# Substitutions in a minibinder against L-rhamnose mutarotase

The binder covers a surface of bacterial L-rhamnose mutarotase where hydrophobic side chains on strands lie between helices and loops bearing charged residues. The structures and binding changes described here are a computational model's predictions, not observations.

Target sequence: MARVGFTMKIKPEYREEYLKIHENVDHPLIDEYRRLGVNNYAIYLAEDGTLFAFLECDDFEAYKKAVEGSPNQKAWGTKVYHMFDIKPDQPGGLVMLTEAFHMDQKTP

Starting binder sequence: SGADEERAEARAENFLLTFWLVLQFLRGTDDPDEVRAALRRWTRLVRDKEGMSAESRRKADRLVDRLRELLREREREAAQ

Modelled complex:
Amino acid sequence: MARVGFTMKIKPEYREEYLKIHENVDHPLIDEYRRLGVNNYAIYLAEDGTLFAFLECDDFEAYKKAVEGSPNQKAWGTKVYHMFDIKPDQPGGLVMLTEAFHMDQKTP
Amino acid sequence: SGADEERAEARAENFLLTFWLVLQFLRGTDDPDEVRAALRRWTRLVRDKEGMSAESRRKADRLVDRLRELLREREREAAQ
């Protein structure tokens, strides 16, 4: 079980568009994530455009291998790329976070 | 010491994951100039990164190769 947290930054003027487009994320991409064992994936958006993302996956290496070159992932990326204020490849554009606390989900 | 090696490997793992995530986002642009700039930047970052095991170094080199492949793809698309 791997957990990953990171930040990115969109331009604040895209805040409403970003939220709207994520109400209707492409169904095939969501189905793909479920098949790959993505158990939890959430993105939080601050008023200044800062995104806080985290995901939890059973086998992160398998997830990475399957997502590489995925048409569904590429199609989604194409829809959102123009919104980024600091592009992820630039300093500060994508910042990995350290997990400070995690409470285990209950088991049966 | 073993603690220093564990910290160095953790930093290498974070570096590799960051690079991989960046690569996935770059797949969202059709602009070869943006991909080319990223390739130059990440080639330098990988070259200058210290404390990577031989295996982590190989993984980083493969990510640079994947970024080169993406650049070639975007250049071909722009020529059409």

The binder has three helices. The first lays L17, W20, L21 and F25 against the target's hydrophobic patch, the second meets the target loop around D89, and the third reaches target E68. Each trial modifies the best design so far, called the reference, and is compared with it.

## L to V at position 17, A to M at position 38

With L to V at position 17 and A to M at position 38, the result is a large loss in predicted binding. In the reference, binder L17 rests against target F60 and M96, and binder A38 against target D89. The variant cannot be placed reliably, so neither substitution can be singled out.

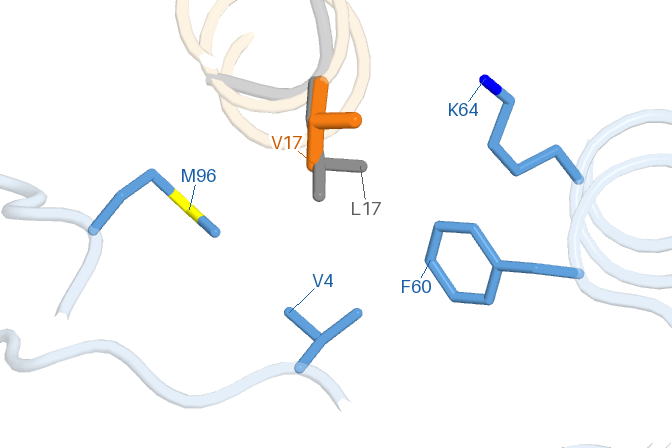
L to V at position 17, overlaid on the earlier pose, with the old side chain gray, the new orange, and target V4, F60, K64 and M96 blue. These views use one predicted model apiece and draw its polar contacts as dashes; only those that persist from model to model count as bonds in the text.

## L to I at position 21

The binder with L to I at position 21 is expected to bind less avidly than the reference. Binder L21 sits against target F6 and L94, whereas the variant has no dependable placement. Isoleucine is similarly hydrophobic but branches nearer the backbone, suggesting that shape matters here.

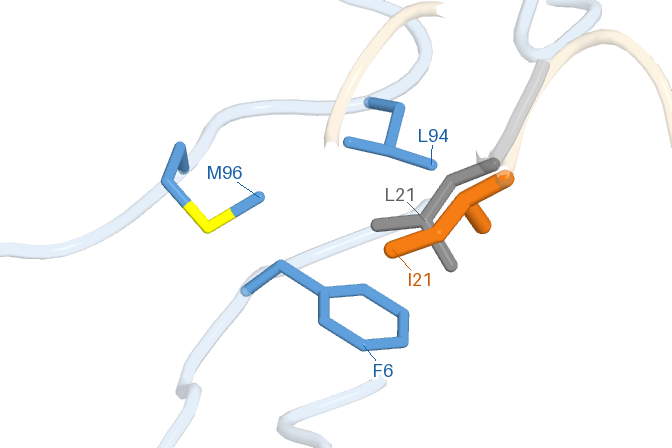
L to I at position 21, beside target F6, L94 and M96.

## T to R at position 18

The variant with T to R at position 18 is predicted to bind more strongly, and becomes the reference. Threonine on the first helix only grazes target L94 and M96, while arginine lies against M96. Its long aliphatic stem plausibly spans a gap that threonine cannot.

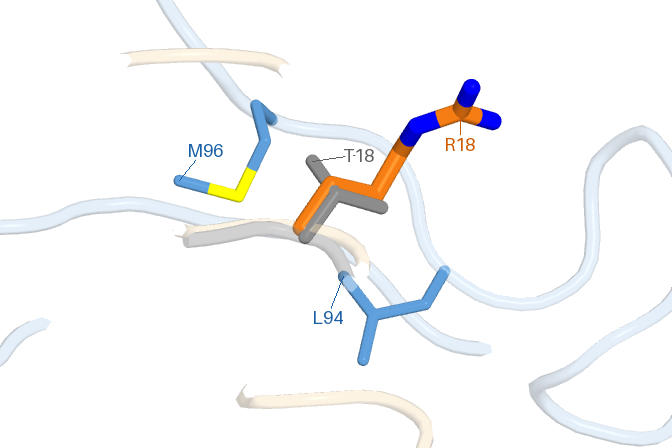
T to R at position 18, beside target L94 and M96.

## E to M at position 34, A to S at position 38

If E to M at position 34 and A to S at position 38 are applied, binding is expected to fall. On the second helix, position 34 trades target Y81 for K87, whose charge methionine cannot complement, while serine stays against target D89. Binder F25 also loses target F6. Either substitution could be responsible.

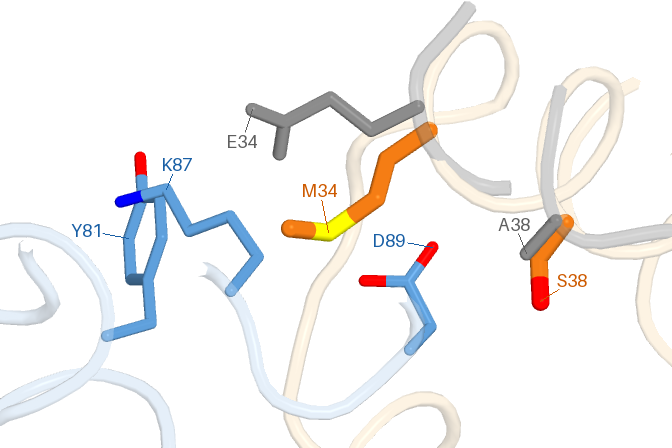
E to M at position 34 and A to S at position 38, with target Y81, K87 and D89.

## R to I at position 18, E to M at position 34

For R to I at position 18 with E to M at position 34, the computed result is a large loss of binding. No reliable complex emerges. Giving up the arginine that reaches target M96 may contribute, as may removing the charge at position 34.

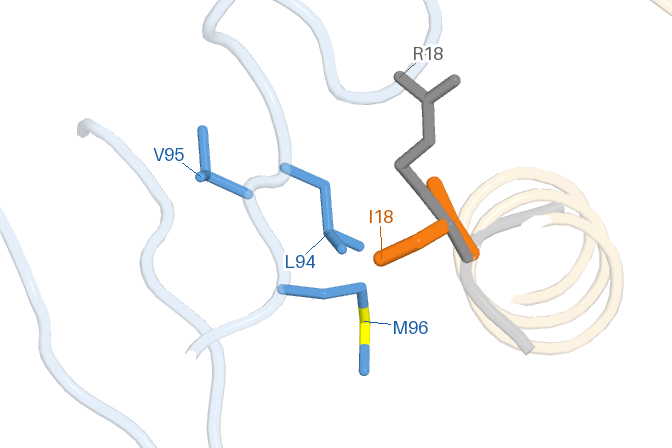
R to I at position 18, overlaid on the earlier pose, with target L94, V95 and M96.

## N to R at position 14, E to D at position 34

The binder with N to R at position 14 and E to D at position 34 is predicted to bind more avidly, and both are carried forward. Binder R14 keeps asparagine's contact with target M96 and adds hydrogen bonds to the M96 backbone and target T98. The shorter binder D34 retains target Y81 and gains a salt bridge to target K87. Either set of polar contacts could account for the gain.

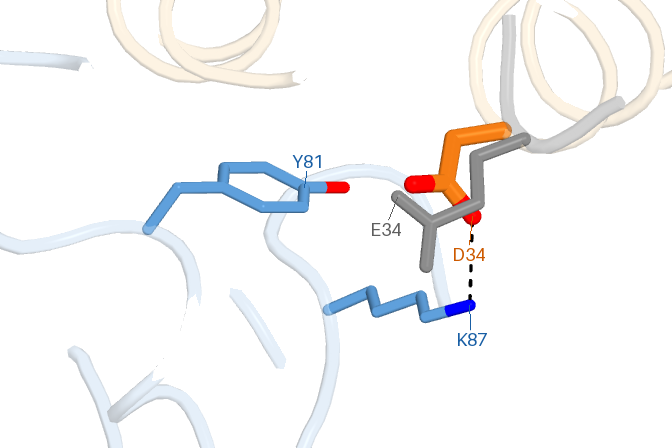
E to D at position 34, beside target Y81 and K87.

## L to D at position 17, L to M at position 21

The variant with L to D at position 17 and L to M at position 21 is predicted to bind less strongly. Binder D17 keeps target F60, loses V4 and M96, and forms a salt bridge with K64 near the like-charged E61. Binder M21 keeps leucine's partners, but binder R14 loses its hold on target M96 and T98. The cost cannot be assigned to either substitution.

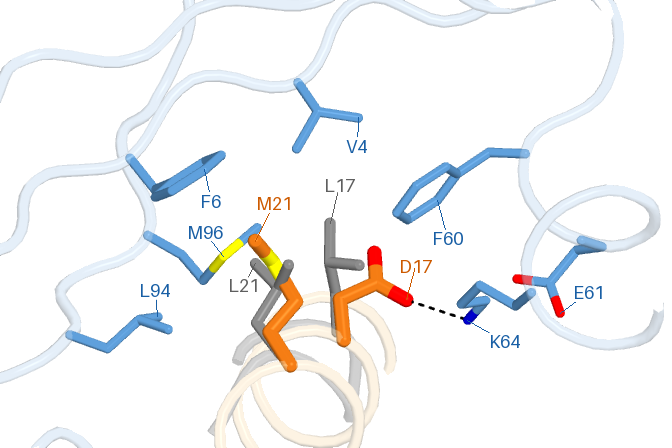
L to D at position 17 and L to M at position 21, with target F6, F60, E61, K64 and M96.

## R to E at position 27, G to V at position 28

With R to E at position 27 and G to V at position 28, modelled binding goes down. Binder R27 only brushes target E68 and K74, and glutamate only K74. Valine makes firmer contact than glycine with target G77 and Y81. Other contacts also form, but binder R14 and L21 both lose target M96, so the first helix may sit less favorably.

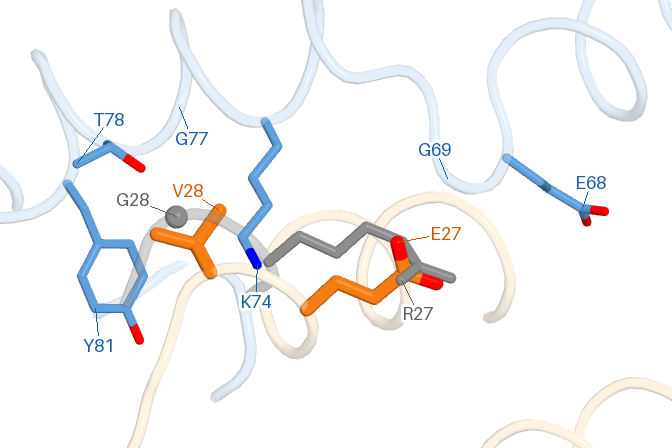
R to E at position 27 and G to V at position 28, with target E68, K74, G77 and Y81.

## R to Y at position 14, F to I at position 25

For R to Y at position 14 with F to I at position 25, the prediction is a loss of binding. Tyrosine still touches target M96 but replaces arginine's hydrogen bonds with bonding to the target L97 backbone. Isoleucine gains target Y81 while losing F6, M8 and L94, suggesting poorer reach into the hydrophobic patch. Both changes may matter.

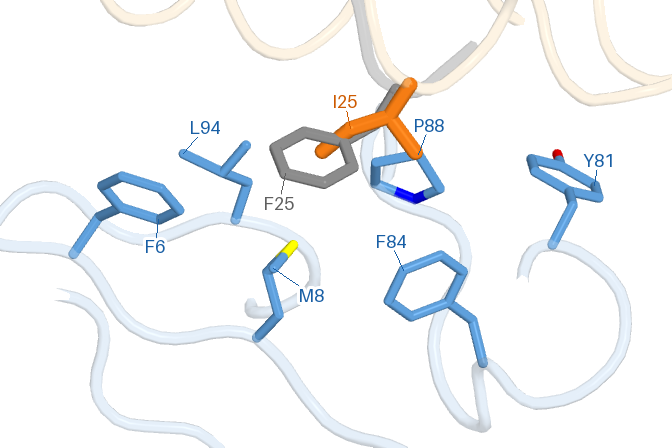
F to I at position 25, among target F6, M8, Y81, F84, P88 and L94.

## R to K at positions 41 and 66

The binder with R to K at positions 41 and 66 is expected to bind less avidly. Binder K41 preserves the hydrogen bond to the target D89 backbone but loses P91, while binder K66 preserves the salt bridge to target E68. Arginine's broad, flat end may suit the proline better, though neither substitution is tested alone.

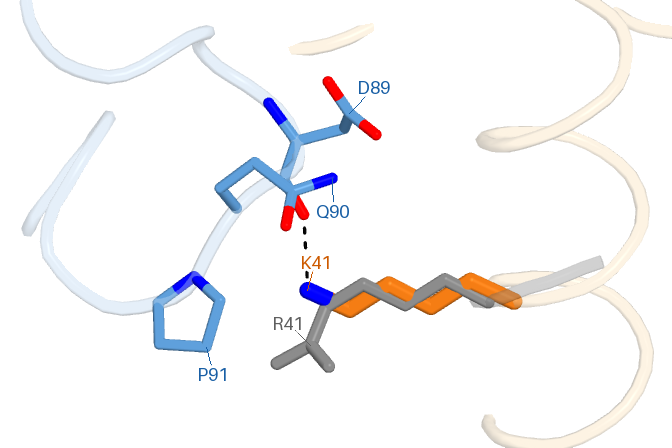
R to K at position 41, beside target D89, Q90 and P91.

## R to A at position 18, F to P at position 25

The variant with R to A at position 18 and F to P at position 25 is predicted to bind far less strongly. Its position on the target is uncertain. It removes the arginine against target M96 and the ring against target F6, M8, F84, P88 and L94, and proline may also distort the first helix.

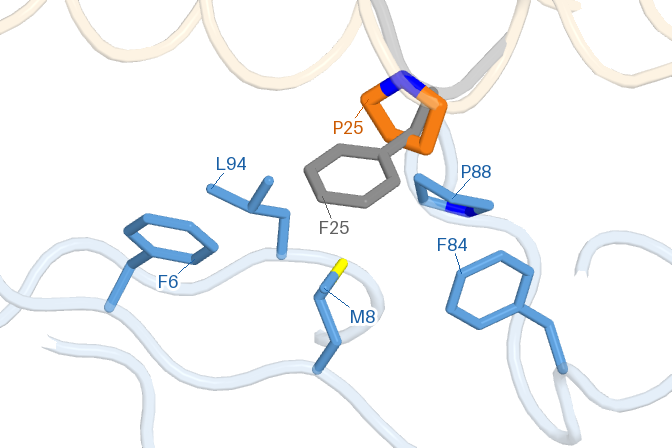
F to P at position 25, with target F6, M8, F84, P88 and L94.

## L to D at position 17, R to V at position 74

If L to D at position 17 and R to V at position 74 are applied, predicted binding goes up, and both enter the reference. Binder D17 again exchanges target V4 and M96 for a salt bridge with K64. Valine on the third helix makes no lasting contact but removes a positive charge near target K74. Binder W20 gains target F60, and binder R27 gains target G69 and the S70 backbone. Since D17 also appears in a losing pair, its companion substitution evidently matters, here perhaps by relieving repulsion.

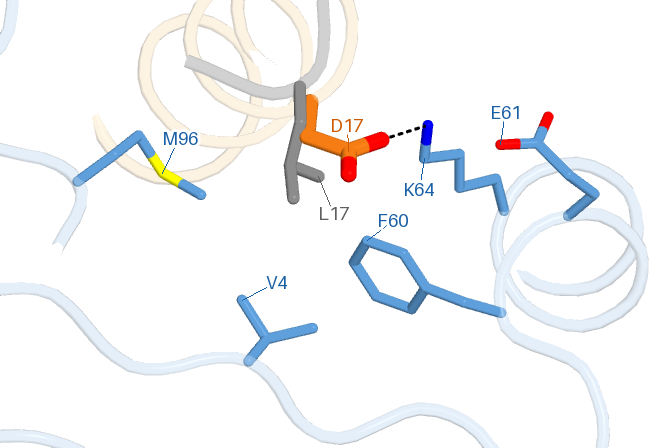
L to D at position 17, among target V4, F60, E61, K64 and M96.

## L to F at position 21, F to M at position 25

Pairing L to F at position 21 with F to M at position 25 results in a loss of computed binding. Binder F21 adds target V4 and F60, and binder M25 trades target F6 for F84. Binder R14, however, loses target M96 and T98, so the altered bulk may displace the helix.

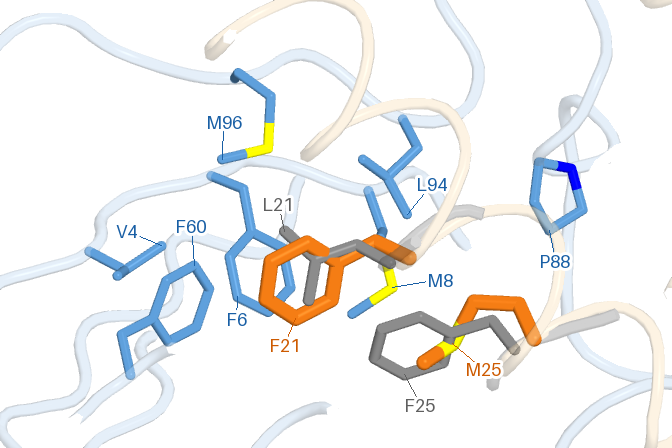
L to F at position 21 and F to M at position 25, with target V4, F6, M8, F60 and L94.

## F to L at position 25

The binder with F to L at position 25 is expected to bind about as avidly as the reference, which is retained. Leucine keeps target M8, P88 and L94 and exchanges F6 for F84. An aromatic ring therefore seems dispensable here.

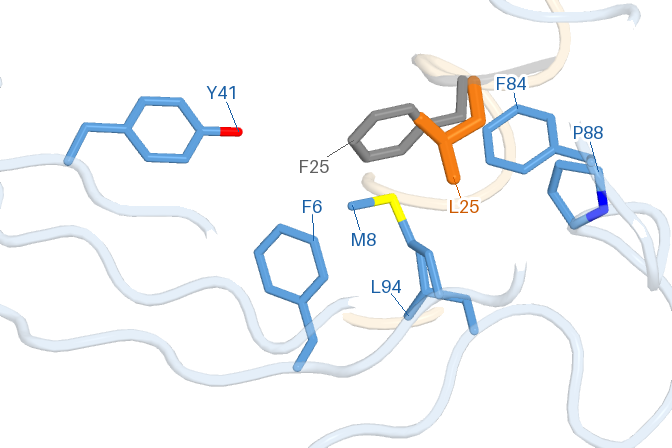
F to L at position 25, among target F6, M8, F84, P88 and L94.

## F to L at position 25, A to P at position 54

The variant with F to L at position 25 and A to P at position 54 is predicted to bind about as strongly, and is not adopted. Leucine repeats its exchange of target F6 for F84. Position 54, on the third helix, has no persistent target contact with either side chain.

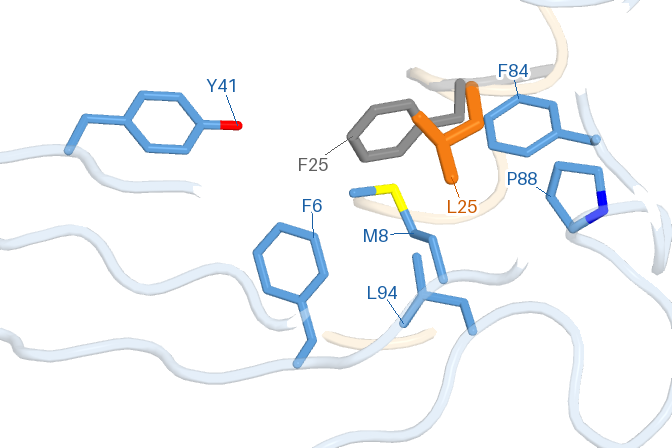
F to L at position 25, near target F6, M8, Y41 and F84.

## F to L at position 25, K to F at position 49

With F to L at position 25 and K to F at position 49, modelled binding stays roughly flat and the reference stands. Leucine behaves as before, and binder loop position 49 remains unengaged. Binder R14 loses its hydrogen bonds without evident cost, so their loss alone may not explain the earlier declines.

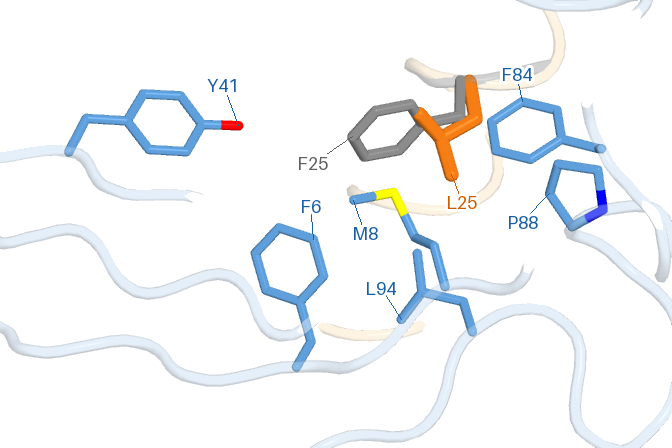
F to L at position 25, near target M8, F84, P88 and L94.

## L to S at position 21, V to N at position 22

For L to S at position 21 with V to N at position 22, the predicted result is a large loss of binding. Binder L21 contacts target F6, L94 and M96, and binder V22 contacts target P88, D89 and L94. The variant yields no trustworthy arrangement, presumably because polar groups suit this largely hydrophobic surface poorly.

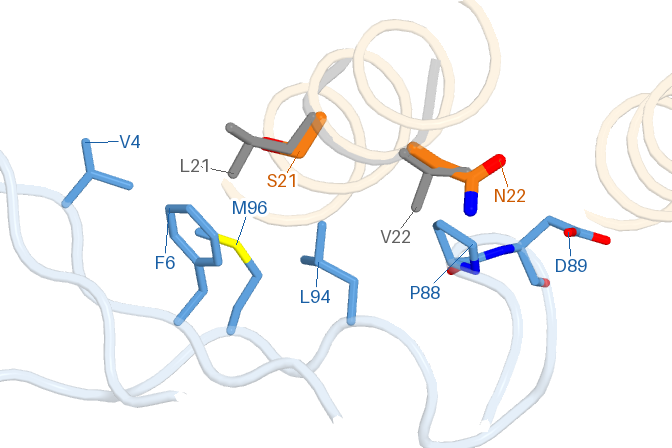
L to S at position 21 and V to N at position 22, overlaid on the earlier pose, with target F6, P88, D89 and L94.

## D to L at position 17, A to N at position 38

The binder with D to L at position 17 and A to N at position 38 is expected to bind far less avidly. Leucine regains target V4 and M96 but forfeits the K64 salt bridge, and asparagine adds a hydrogen bond to target D89. Binder R14 loses its hydrogen bonds, and binder W20 trades target F60 for E68. These mixed changes do not explain so large a decline, although every variant replacing binder A38 fares worse.

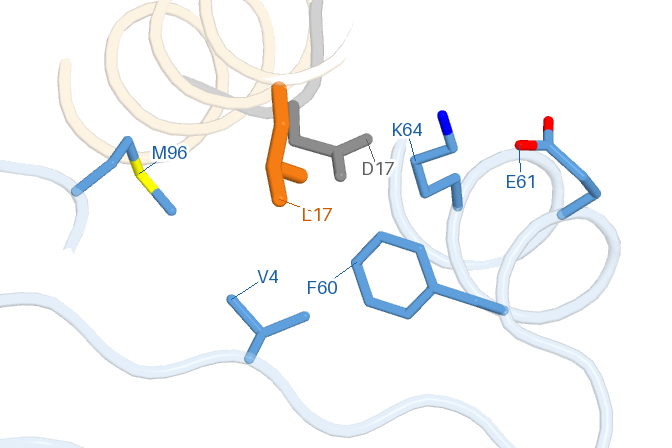
D to L at position 17, among target V4, F60, E61, K64 and M96.

## A to E at position 37

The variant with A to E at position 37 is predicted to bind about as strongly, and the reference is unchanged. Alanine on the second helix merely skims target D89, and glutamate skims D89 and Q90, consistent with a peripheral site.

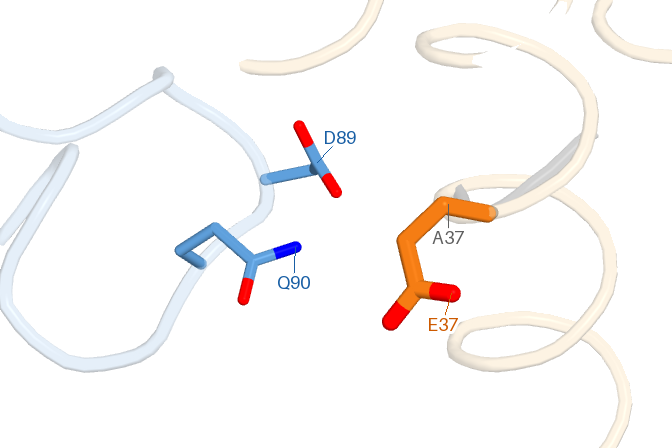
A to E at position 37, beside target D89 and Q90.

## The resulting design and the target's preferences

The best design carries N to R at position 14, L to D at position 17, T to R at position 18, E to D at position 34 and R to V at position 74. Its predicted binding is far better than that of the starting binder, and its interface is modelled with confidence.

Final binder sequence: SGADEERAEARAERFLDRFWLVLQFLRGTDDPDDVRAALRRWTRLVRDKEGMSAESRRKADRLVDRLRELLREVEREAAQ

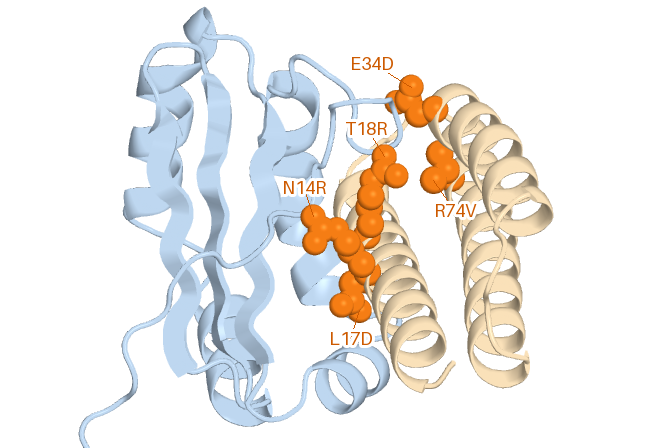
The final complex, with the target pale blue, the binder pale orange, and side chains that differ from the start as orange spheres.

The predictions favor a hydrophobic face on the binder's first helix. Binder W20, never varied, lies against target F60, Y63, K64 and V67, while binder L21, V22 and F25 cover the patch around target F6, M8, P88 and L94. Leucine fares best at position 21, and phenylalanine or leucine serves at 25.

Around this core, they favor binder arginines at 14 and 18 for the target loop from L94 to T98, and at 41 and 66 for target D89 and E68 respectively. Binder aspartates at 17 and 34 pair with target K64 and K87, and an uncharged position 74 avoids repelling target K74. Of these choices, only R18 is supported by a single substitution.

The predictions argue against isoleucine at position 21 and, on the weaker evidence of paired substitutions, against polar residues at 21 and 22, proline or isoleucine at 25, methionine at 34 and side chains larger than alanine at 38.